Client: A glutamate beside two phenylalanines marks this site on a glutamine-binding periplasmic protein from Bacillota.

The target: MLINKKWITAALLVTTTAAALTGCGSSETATHSDKPLIVGTEPSFPPFEMTENDTYVGFDIDLANAIGEKLGRKVEIKTMGFDALIPALKSGQIDLIASAMSATEERKKQVDFTDPYYIGGSVIVVRKDNTDIRGWDDITGKTVAVQAGSKPADFAEKQGALLKQFDANYQCLQELQVGASEAAALDKAVALYYISKGGLSDLKVVGEPKKLAGSAMAINKGNEKELKEINAALQAMKKDGTYTKLYQKWFGVEPTPEELQ

The starting minibinder: EKTLRERAEEAAQTALEKFQSRLEKNPGSKVAKEFLEEFFELYAEFLEIEQKHPDDTDDNPELEEIFEKFEPLNLMFDIEFRDPR

Modelled complex:
């Protein structure tokens, strides 16, 4: 019973109302191709992909649907285990992976990736009224709440922070919210999700993340024309504001300049 | 089309498998144990409803209430104890 069920329950209930907006646009469905774009995903990774009321929703789902609209192709979502996604892509069971997948060098040996659409990593979170801590360089000697055994914990320790360790990220943010620590360090997407959807809107992310490999969509090798078309669609969405609207919908903030490039 | 009962059964089975797997990987995690305990309390309520109403499908408000409790628990677990991608 270490979880503050009151805070967690309220946060989770709020998110169920935000996920009802599935791709209702007045866009024309000009199907110059009769072939649907079959998009594979594993929907247990909020806010990128998740199940809500037997419907698949999330940032990756909305991006895939918007790409389909730009291409004039109907999108069909196919779910499977994460480890099955690359095999399914290589066998032709799916055409595209949209599943928060890091475009690692090992995976690039197996499949091709789009340009990245999300740059994740470990971030510093502070109370909104904090003016002393502006990022990772300012946490030396500060009390920092971290999840035990996490990469953010390792980074904060290396930076010379005074660690307060917890089992869960929500406990870290609750500690920060009540003023028992000066900062928290955790995954960017988790932090933004809790701040925007989790009832912790009195907190903010500061500074640049300690970056990981970017998230990108995957396509089977040998499909260079289709990859170029998908990248062009993604770039068009970054220029016309569609990407920014979807990013704000799911993360509650604007994308970084690097994510917009 | 899936009935509410079928959706609740699938959600419960999925959560059970995830929670047991995570506890095996993190046997010292008090938070993971508390999520599993809360899950088993909800699962016990679900089984009681099934025994009392074996033929119910979409019209049982008790099943709807249990499903509404499973979804947030699943979501919270997916946030806190997920594998990196």
């Amino acid at each position: 019973m270490l979880i503050n069920k009151k805070w967690i329950t309220a946060a989770l209930l709020v998110t169920t109302t935000a996920a009802a907006l599935t791709g209702c646009g007045s866009s024309e469905t000009a199907t110059h191709s009769d072939k649907p774009l079959i998009v594979g995903t594993e929907p247990s990774f909020p806010p990128f992909e998740m199940t809500e009321n037997d419907t698949y929703v999330g940032f990756d789902i909305d991006l895939a649907n918007a790409i389909g609209e730009k291409l004039g192709r109907k999108v069909e979502i196919k779910t499977m285990g994460f480890d099955a996604l690359i095999p399914a892509l290589k066998s032709g069971q799916i055409d595209l992976i949209a599943s928060a997948m890091s475009a690692t060098e090992e995976r690039k040996k197996q499949v091709d990736f789009t340009d990245p659409y999300y740059i994740g990593g470990s971030v510093i979170v502070v109370r909104k009224d904090n003016t002393d801590i502006r990022g990772w360089d300012d946490i030396t000697g500060k009390t920092v709440a971290v999840q035990a055994g996490s990469k953010p914990a390792d980074f904060a320790e290396k930076q010379g922070a005074l660690l307060k360790q917890f089992d869960a990220n929500y406990q870290c943010l609750q500690e920060l919210q009540v003023g028992a620590s000066e900062a928290a360090a955790l995954d960017k997407a988790v932090a933004l999700y809790y701040i925007s959807k989790g009832g912790l809107s009195d907190l903010k992310v500061v500074g640049e993340p300690k970056k990981l490999a970017g998230s990108a969509m995957a396509i089977n090798k040998g499909n260079e024309k289709e990859l170029k078309e998908i990248n062009a669609a993604l770039q068009a969405m970054k220029k016309d504001g569609t990407y920014t609207k979807l990013y704000q919908k799911w993360f509650g903030v604007e994308p970084t300049p690097e994510e917009l490039q | 089309e899936k009935t509410l009962r079928e959706r609740a059964e699938e959600a419960a089975q999925t959560a059970l498998e995830k929670f047991q797997s995570r506890l095996e990987k993190n046997p010292g995690s008090k938070v993971a144990k508390e999520f599993l305990e809360e899950f088993f309390e909800l699962y016990a309520e679900f089984l009681e409803i099934e025994q009392k109403h074996p033929d119910d499908t979409d019209d049982n408000p008790e099943l709807e209430e249990i499903f509404e409790k499973f979804e947030p628990l699943n979501l919270m677990f997916d946030i806190e104890f997920r594998d990196p991608r």

Consultant: That is the target's Glu42, with Phe45 and Phe82. Every structure and binding effect here is computed rather than measured, and may be mistaken. Each variant is compared with the parent, the best design so far.

Client: In the binder's first helix, Arg7 rests on target Asp54, while Glu9 makes no lasting contact. Would Arg7Lys/Glu9Gln be predicted to help or hurt?

Consultant: Help, so this becomes the parent. Lys7 only grazes Asp54, and Gln9 stays free. Binder Arg22 gains a salt bridge to target Asp167, but the mutated residues' contacts don't explain the improvement.

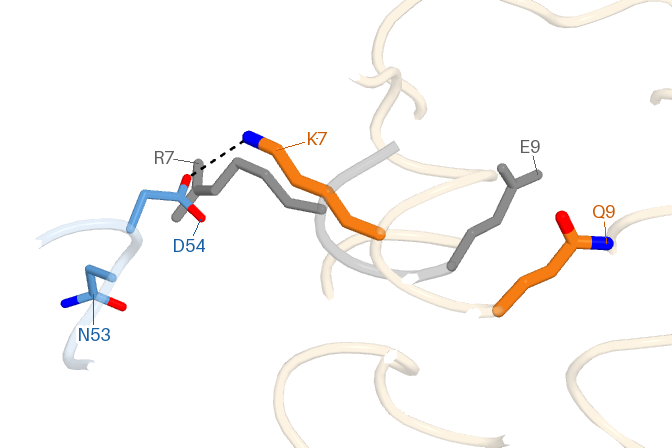
Arg7Lys/Glu9Gln near target Asn53 and Asp54, with old side chains gray, new ones orange and target residues blue. These views use one predicted model apiece and draw its polar contacts as dashes; a bond that most other predictions lack is treated as absent in the text.

Client: In the third helix, Pro72 touches target Leu12, and Leu75 touches target Pro46. Does Pro72Glu/Leu75Ile lose or gain predicted affinity?

Consultant: It gains, and both mutations stay. Glu72 adds target Ile8, and Ile75 adds Leu12. Broader packing may contribute, as may removing a proline from a helix.

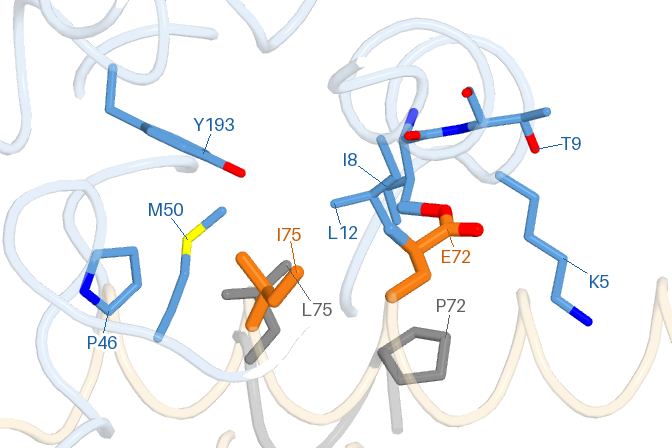
Pro72Glu/Leu75Ile with target Ile8, Leu12 and Pro46.

Client: Binder Phe35, in the second helix, meets target Ile3. In the third, Ile79 lies against target Pro46, Tyr193 and Tyr194, while Glu80 hydrogen-bonds to Tyr194 and the backbone of Asn169 and Tyr170. Does Phe35Val/Ile79Tyr/Glu80Ser weaken the modelled interaction?

Consultant: Yes, severely, leaving no reliable pose. Tyrosine may crowd Ile79's niche, and serine is probably too short for Glu80's bonds, but the effects can't be separated.

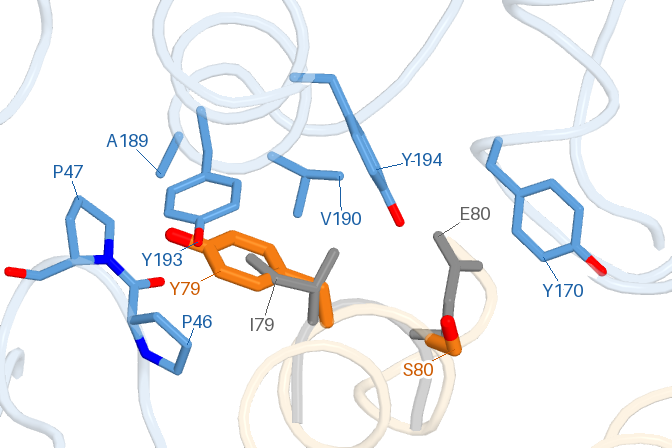
Ile79Tyr/Glu80Ser laid onto the parent's pose, near target Pro46, Tyr170, Tyr193 and Tyr194.

Client: Binder Phe35 still meets target Ile3, and third-helix Asp78 sits against target Ser44 and Pro46. Should Phe35Trp/Asp78Ile be avoided?

Consultant: Yes, predicted binding drops sharply. The binder shifts, Trp35 finds no stable partner, and Ile78 keeps only Pro46. Extra bulk at 35 or lost polarity at 78 could be responsible.

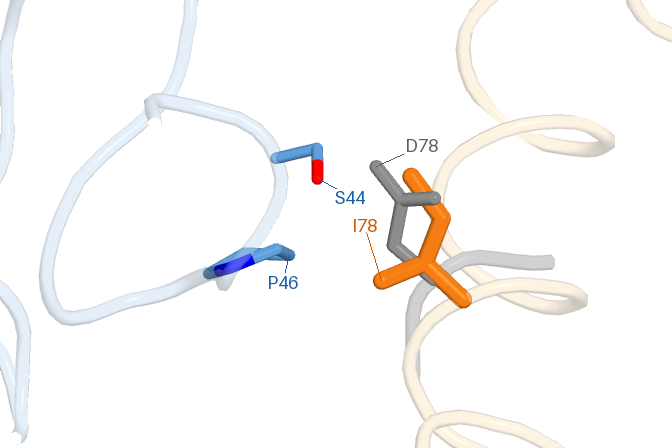
Asp78Ile beside target Ser44 and Pro46.

Client: Along the third helix, Phe67 touches target Asn53, Glu71 touches Glu52 and bonds to Asn53's backbone, and Glu72 meets Ile8 and Leu12. Is Phe67Leu/Glu71Asp/Glu72Tyr predicted to be the better binder?

Consultant: Yes, and it is the new parent. Leu67 and Asp71 preserve those contacts, while Tyr72 adds target Ala11. A ring plausibly suits that hydrophobic patch better than a carboxylate, though all three mutations share the credit.

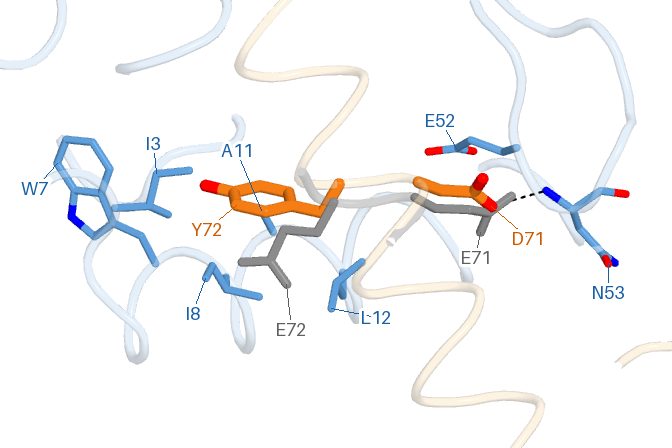
Glu71Asp/Glu72Tyr with target Ile8, Ala11, Leu12, Glu52 and Asn53.

Client: Binder Leu67 touches target Asn53, and Asp78 touches Ser44 and Pro46. In the binder's tail, Arg82 lies on target Phe45, bonds to Pro46's backbone and pairs with Asp187. Does Leu67Thr/Asp78Ser/Arg82Leu weaken or strengthen the predicted grip?

Consultant: It weakens it greatly, and no dependable pose emerges. Leucine cannot supply arginine's polar bonds, which is one possible cause.

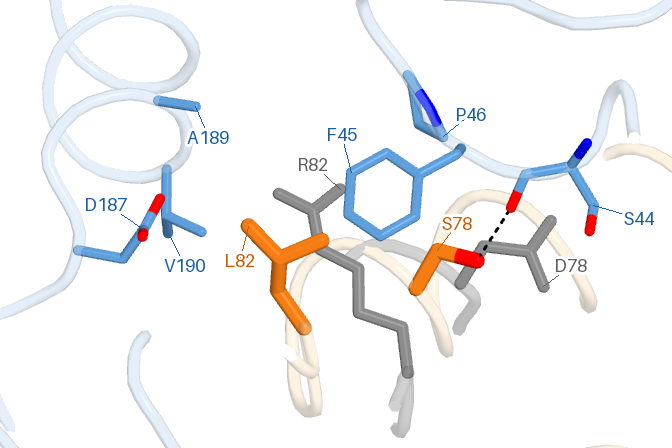
Asp78Ser/Arg82Leu near target Ser44, Phe45, Pro46 and Asp187.

Client: Third-helix Glu68 touches target Leu12, Tyr72 covers Ile8, Ala11 and Leu12, and Glu80 bonds to Asn169, Tyr170 and Tyr194. Would Glu68Leu/Tyr72Lys/Glu80Leu be expected to help or hurt?

Consultant: Hurt, badly. The binder has no convincing placement. I suspect the lost Glu80 hydrogen bonds, although Tyr72's ring disappears too.

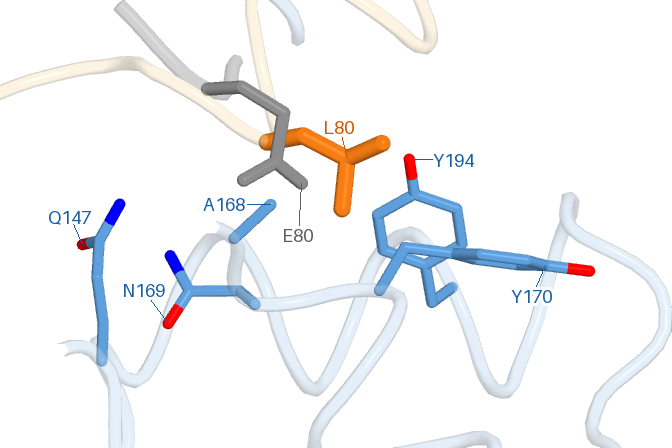
Glu80Leu beside target Asn169, Tyr170 and Tyr194.

Client: Binder Tyr72 covers that same patch. The terminal Arg85 forms salt bridges with target Glu42 and Glu49, packs against Phe45, Phe82 and Ala100, and hydrogen-bonds to Ser99, Ser102 and Arg107. Does Tyr72Arg/Arg85Gly lose or gain computed affinity?

Consultant: It loses a great deal, with no trustworthy pose. Glycine would vacate an acidic, aromatic pocket well suited to arginine, and Arg72 may compound that.

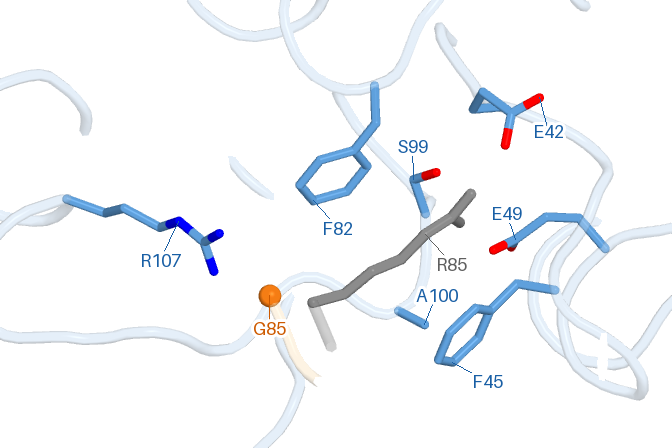
Arg85Gly laid onto the parent's pose, among target Glu42, Phe45, Glu49 and Phe82.

Client: Near the binder's start, Lys2 pairs with target Asp54. Binder Phe35 touches target Leu2 and Ile3, and Arg82 holds Phe45, Pro46 and Asp187. Does Lys2Val/Phe35Tyr/Arg82Leu weaken the predicted interaction?

Consultant: Yes, substantially. The pose moves, Val2 hardly reaches Asp54, and Tyr35 loses steady contact. Leu82 packs against target Phe45 and Val190, but that apparently cannot offset the missing polar bonds and other losses.

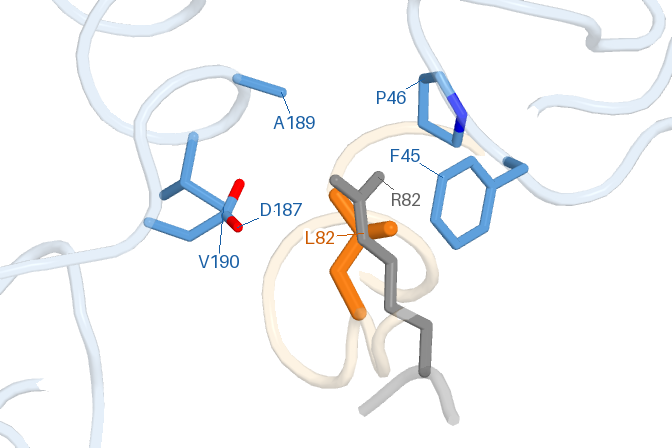
Arg82Leu with target Phe45, Pro46, Asp187 and Val190.

Client: Binder Phe35 touches target Leu2 and Ile3, Glu68 touches Leu12, and Arg85 fills the Glu42 pocket. Should Phe35Tyr/Glu68Lys/Arg85Tyr be avoided?

Consultant: Yes, modelled binding falls steeply. Tyr35 keeps Ile3, and Lys68 disengages. Tyr85 still meets both target phenylalanines and hydrogen-bonds to Glu42, but forms no salt bridges, suggesting the pocket wants charge as well as packing.

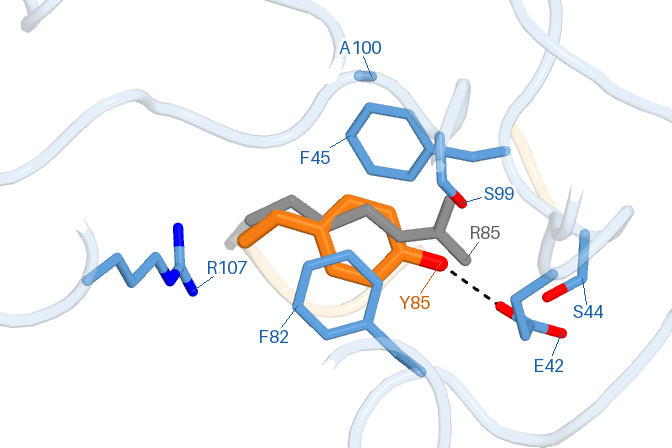
Arg85Tyr among target Glu42, Phe45 and Phe82.

Client: Second-helix Gln51 has no regular partner, while binder Ile75 touches target Pro46, Met50, Glu52 and Tyr193. Is Gln51Lys/Ile75Asn predicted to bind better?

Consultant: No, it is predicted comparable, so the parent stands. Lys51 stays free. Asn75 keeps Pro46 and Met50 and hydrogen-bonds to Glu52, perhaps compensating for reduced packing.

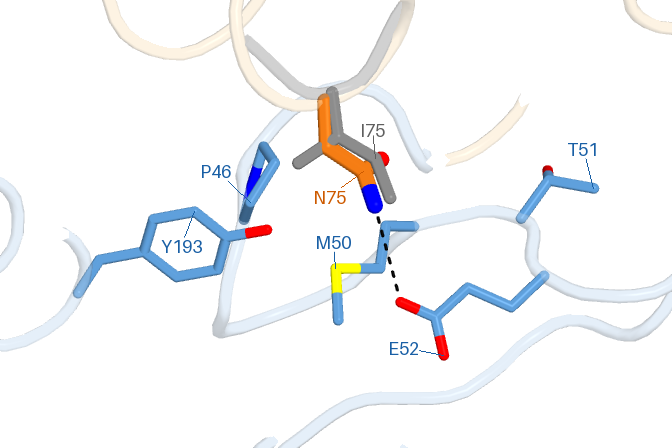
Ile75Asn near target Pro46, Met50, Glu52 and Tyr193.

Client: Binder Asp71 touches target Glu52 and bonds to Asn53's backbone, while Arg85 occupies the Glu42 pocket. Does Asp71Tyr/Arg85Ile weaken or strengthen the expected grip?

Consultant: It weakens it drastically, with no credible pose. Isoleucine lacks arginine's reach and charge, fitting the other Arg85 replacements, though Tyr71 may also interfere.

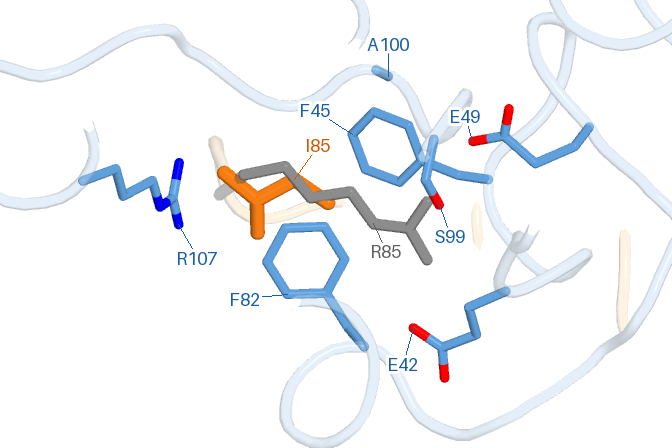
Arg85Ile among target Glu42, Phe45, Glu49 and Phe82.

Client: Binder Glu1 is free, Ile75 touches target Pro46, Met50, Glu52 and Tyr193, and Asp83 in the tail grazes Phe45. Would Glu1Ser/Ile75Ser/Asp83Lys be predicted to help or hurt?

Consultant: Help, and all three carry forward. Ser1 stays free, Lys83 still grazes Phe45, and Ser75 keeps Pro46 and Tyr193. Binder Tyr72 gains target Tyr193 and Lys197, and Phe35 gains Tyr170, although Arg82 loses its Asp187 salt bridge. A smaller residue at 75 may let the helix resettle, and removing acids may ease repulsion.

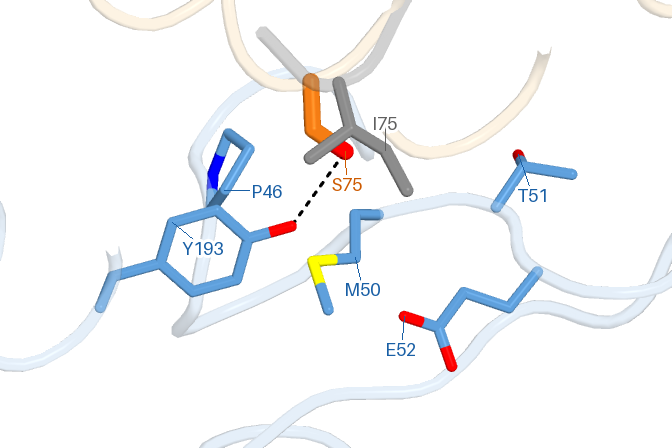
Ile75Ser near target Pro46, Met50, Glu52 and Tyr193.

Client: First-helix Gln20 and Leu23 make no lasting contact, while second-helix Val31 rests on target Asp167 and Ala168. Does Gln20Glu/Leu23Phe/Val31Leu lose or gain predicted affinity?

Consultant: Neither, so the parent stays. Glu20 and Phe23 remain unengaged, and Leu31 keeps valine's partners, so the added bulk seems to offer little.

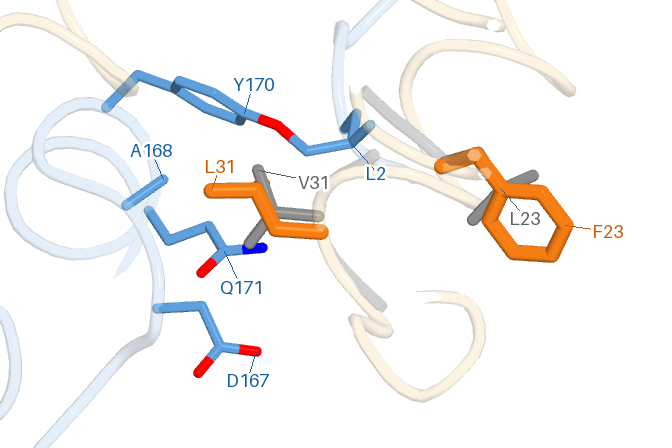
Leu23Phe/Val31Leu near target Asp167 and Ala168.

Client: Which design is best overall?

Consultant: The Glu1Ser/Ile75Ser/Asp83Lys variant, which also carries Lys7, Gln9, Leu67, Asp71 and Tyr72. It has a confidently modelled interface and is predicted to bind far better than the start.

Its sequence: SKTLREKAQEAAQTALEKFQSRLEKNPGSKVAKEFLEEFFELYAEFLEIEQKHPDDTDDNPELEEILEKFDYLNSMFDIEFRKPR

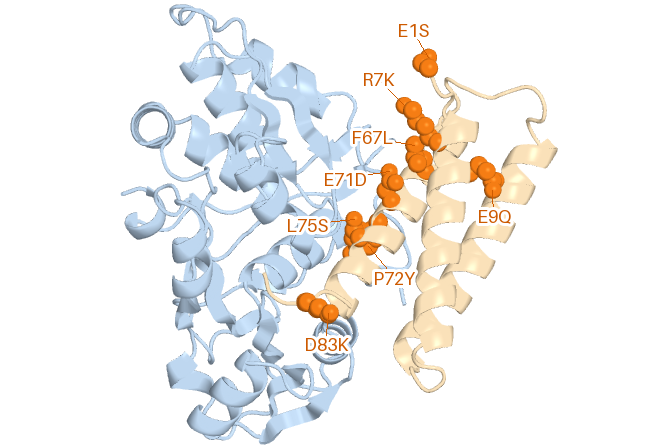
The final complex, with the target pale blue, the binder pale orange and side chains that differ from the start as orange spheres.

Client: What does this target want from a binder?

Consultant: The predictions favor an interface carried by the binder's third helix and tail. That means arginine at 85 for the target's Glu42 pocket, arginine at 82 against Phe45 and Pro46, and glutamate at 80 for the Asn169 and Tyr170 backbone. They also favor isoleucine at 79 and tyrosine at 72 against target Tyr193 and Tyr194, with aspartate at 78 and phenylalanine at 35 retained. Binder position 75 accepts hydrophobic or small polar side chains. Avoid stripping the charged, hydrogen-bonding groups from 80, 82 and 85, bearing in mind that each of those losses comes alongside other mutations.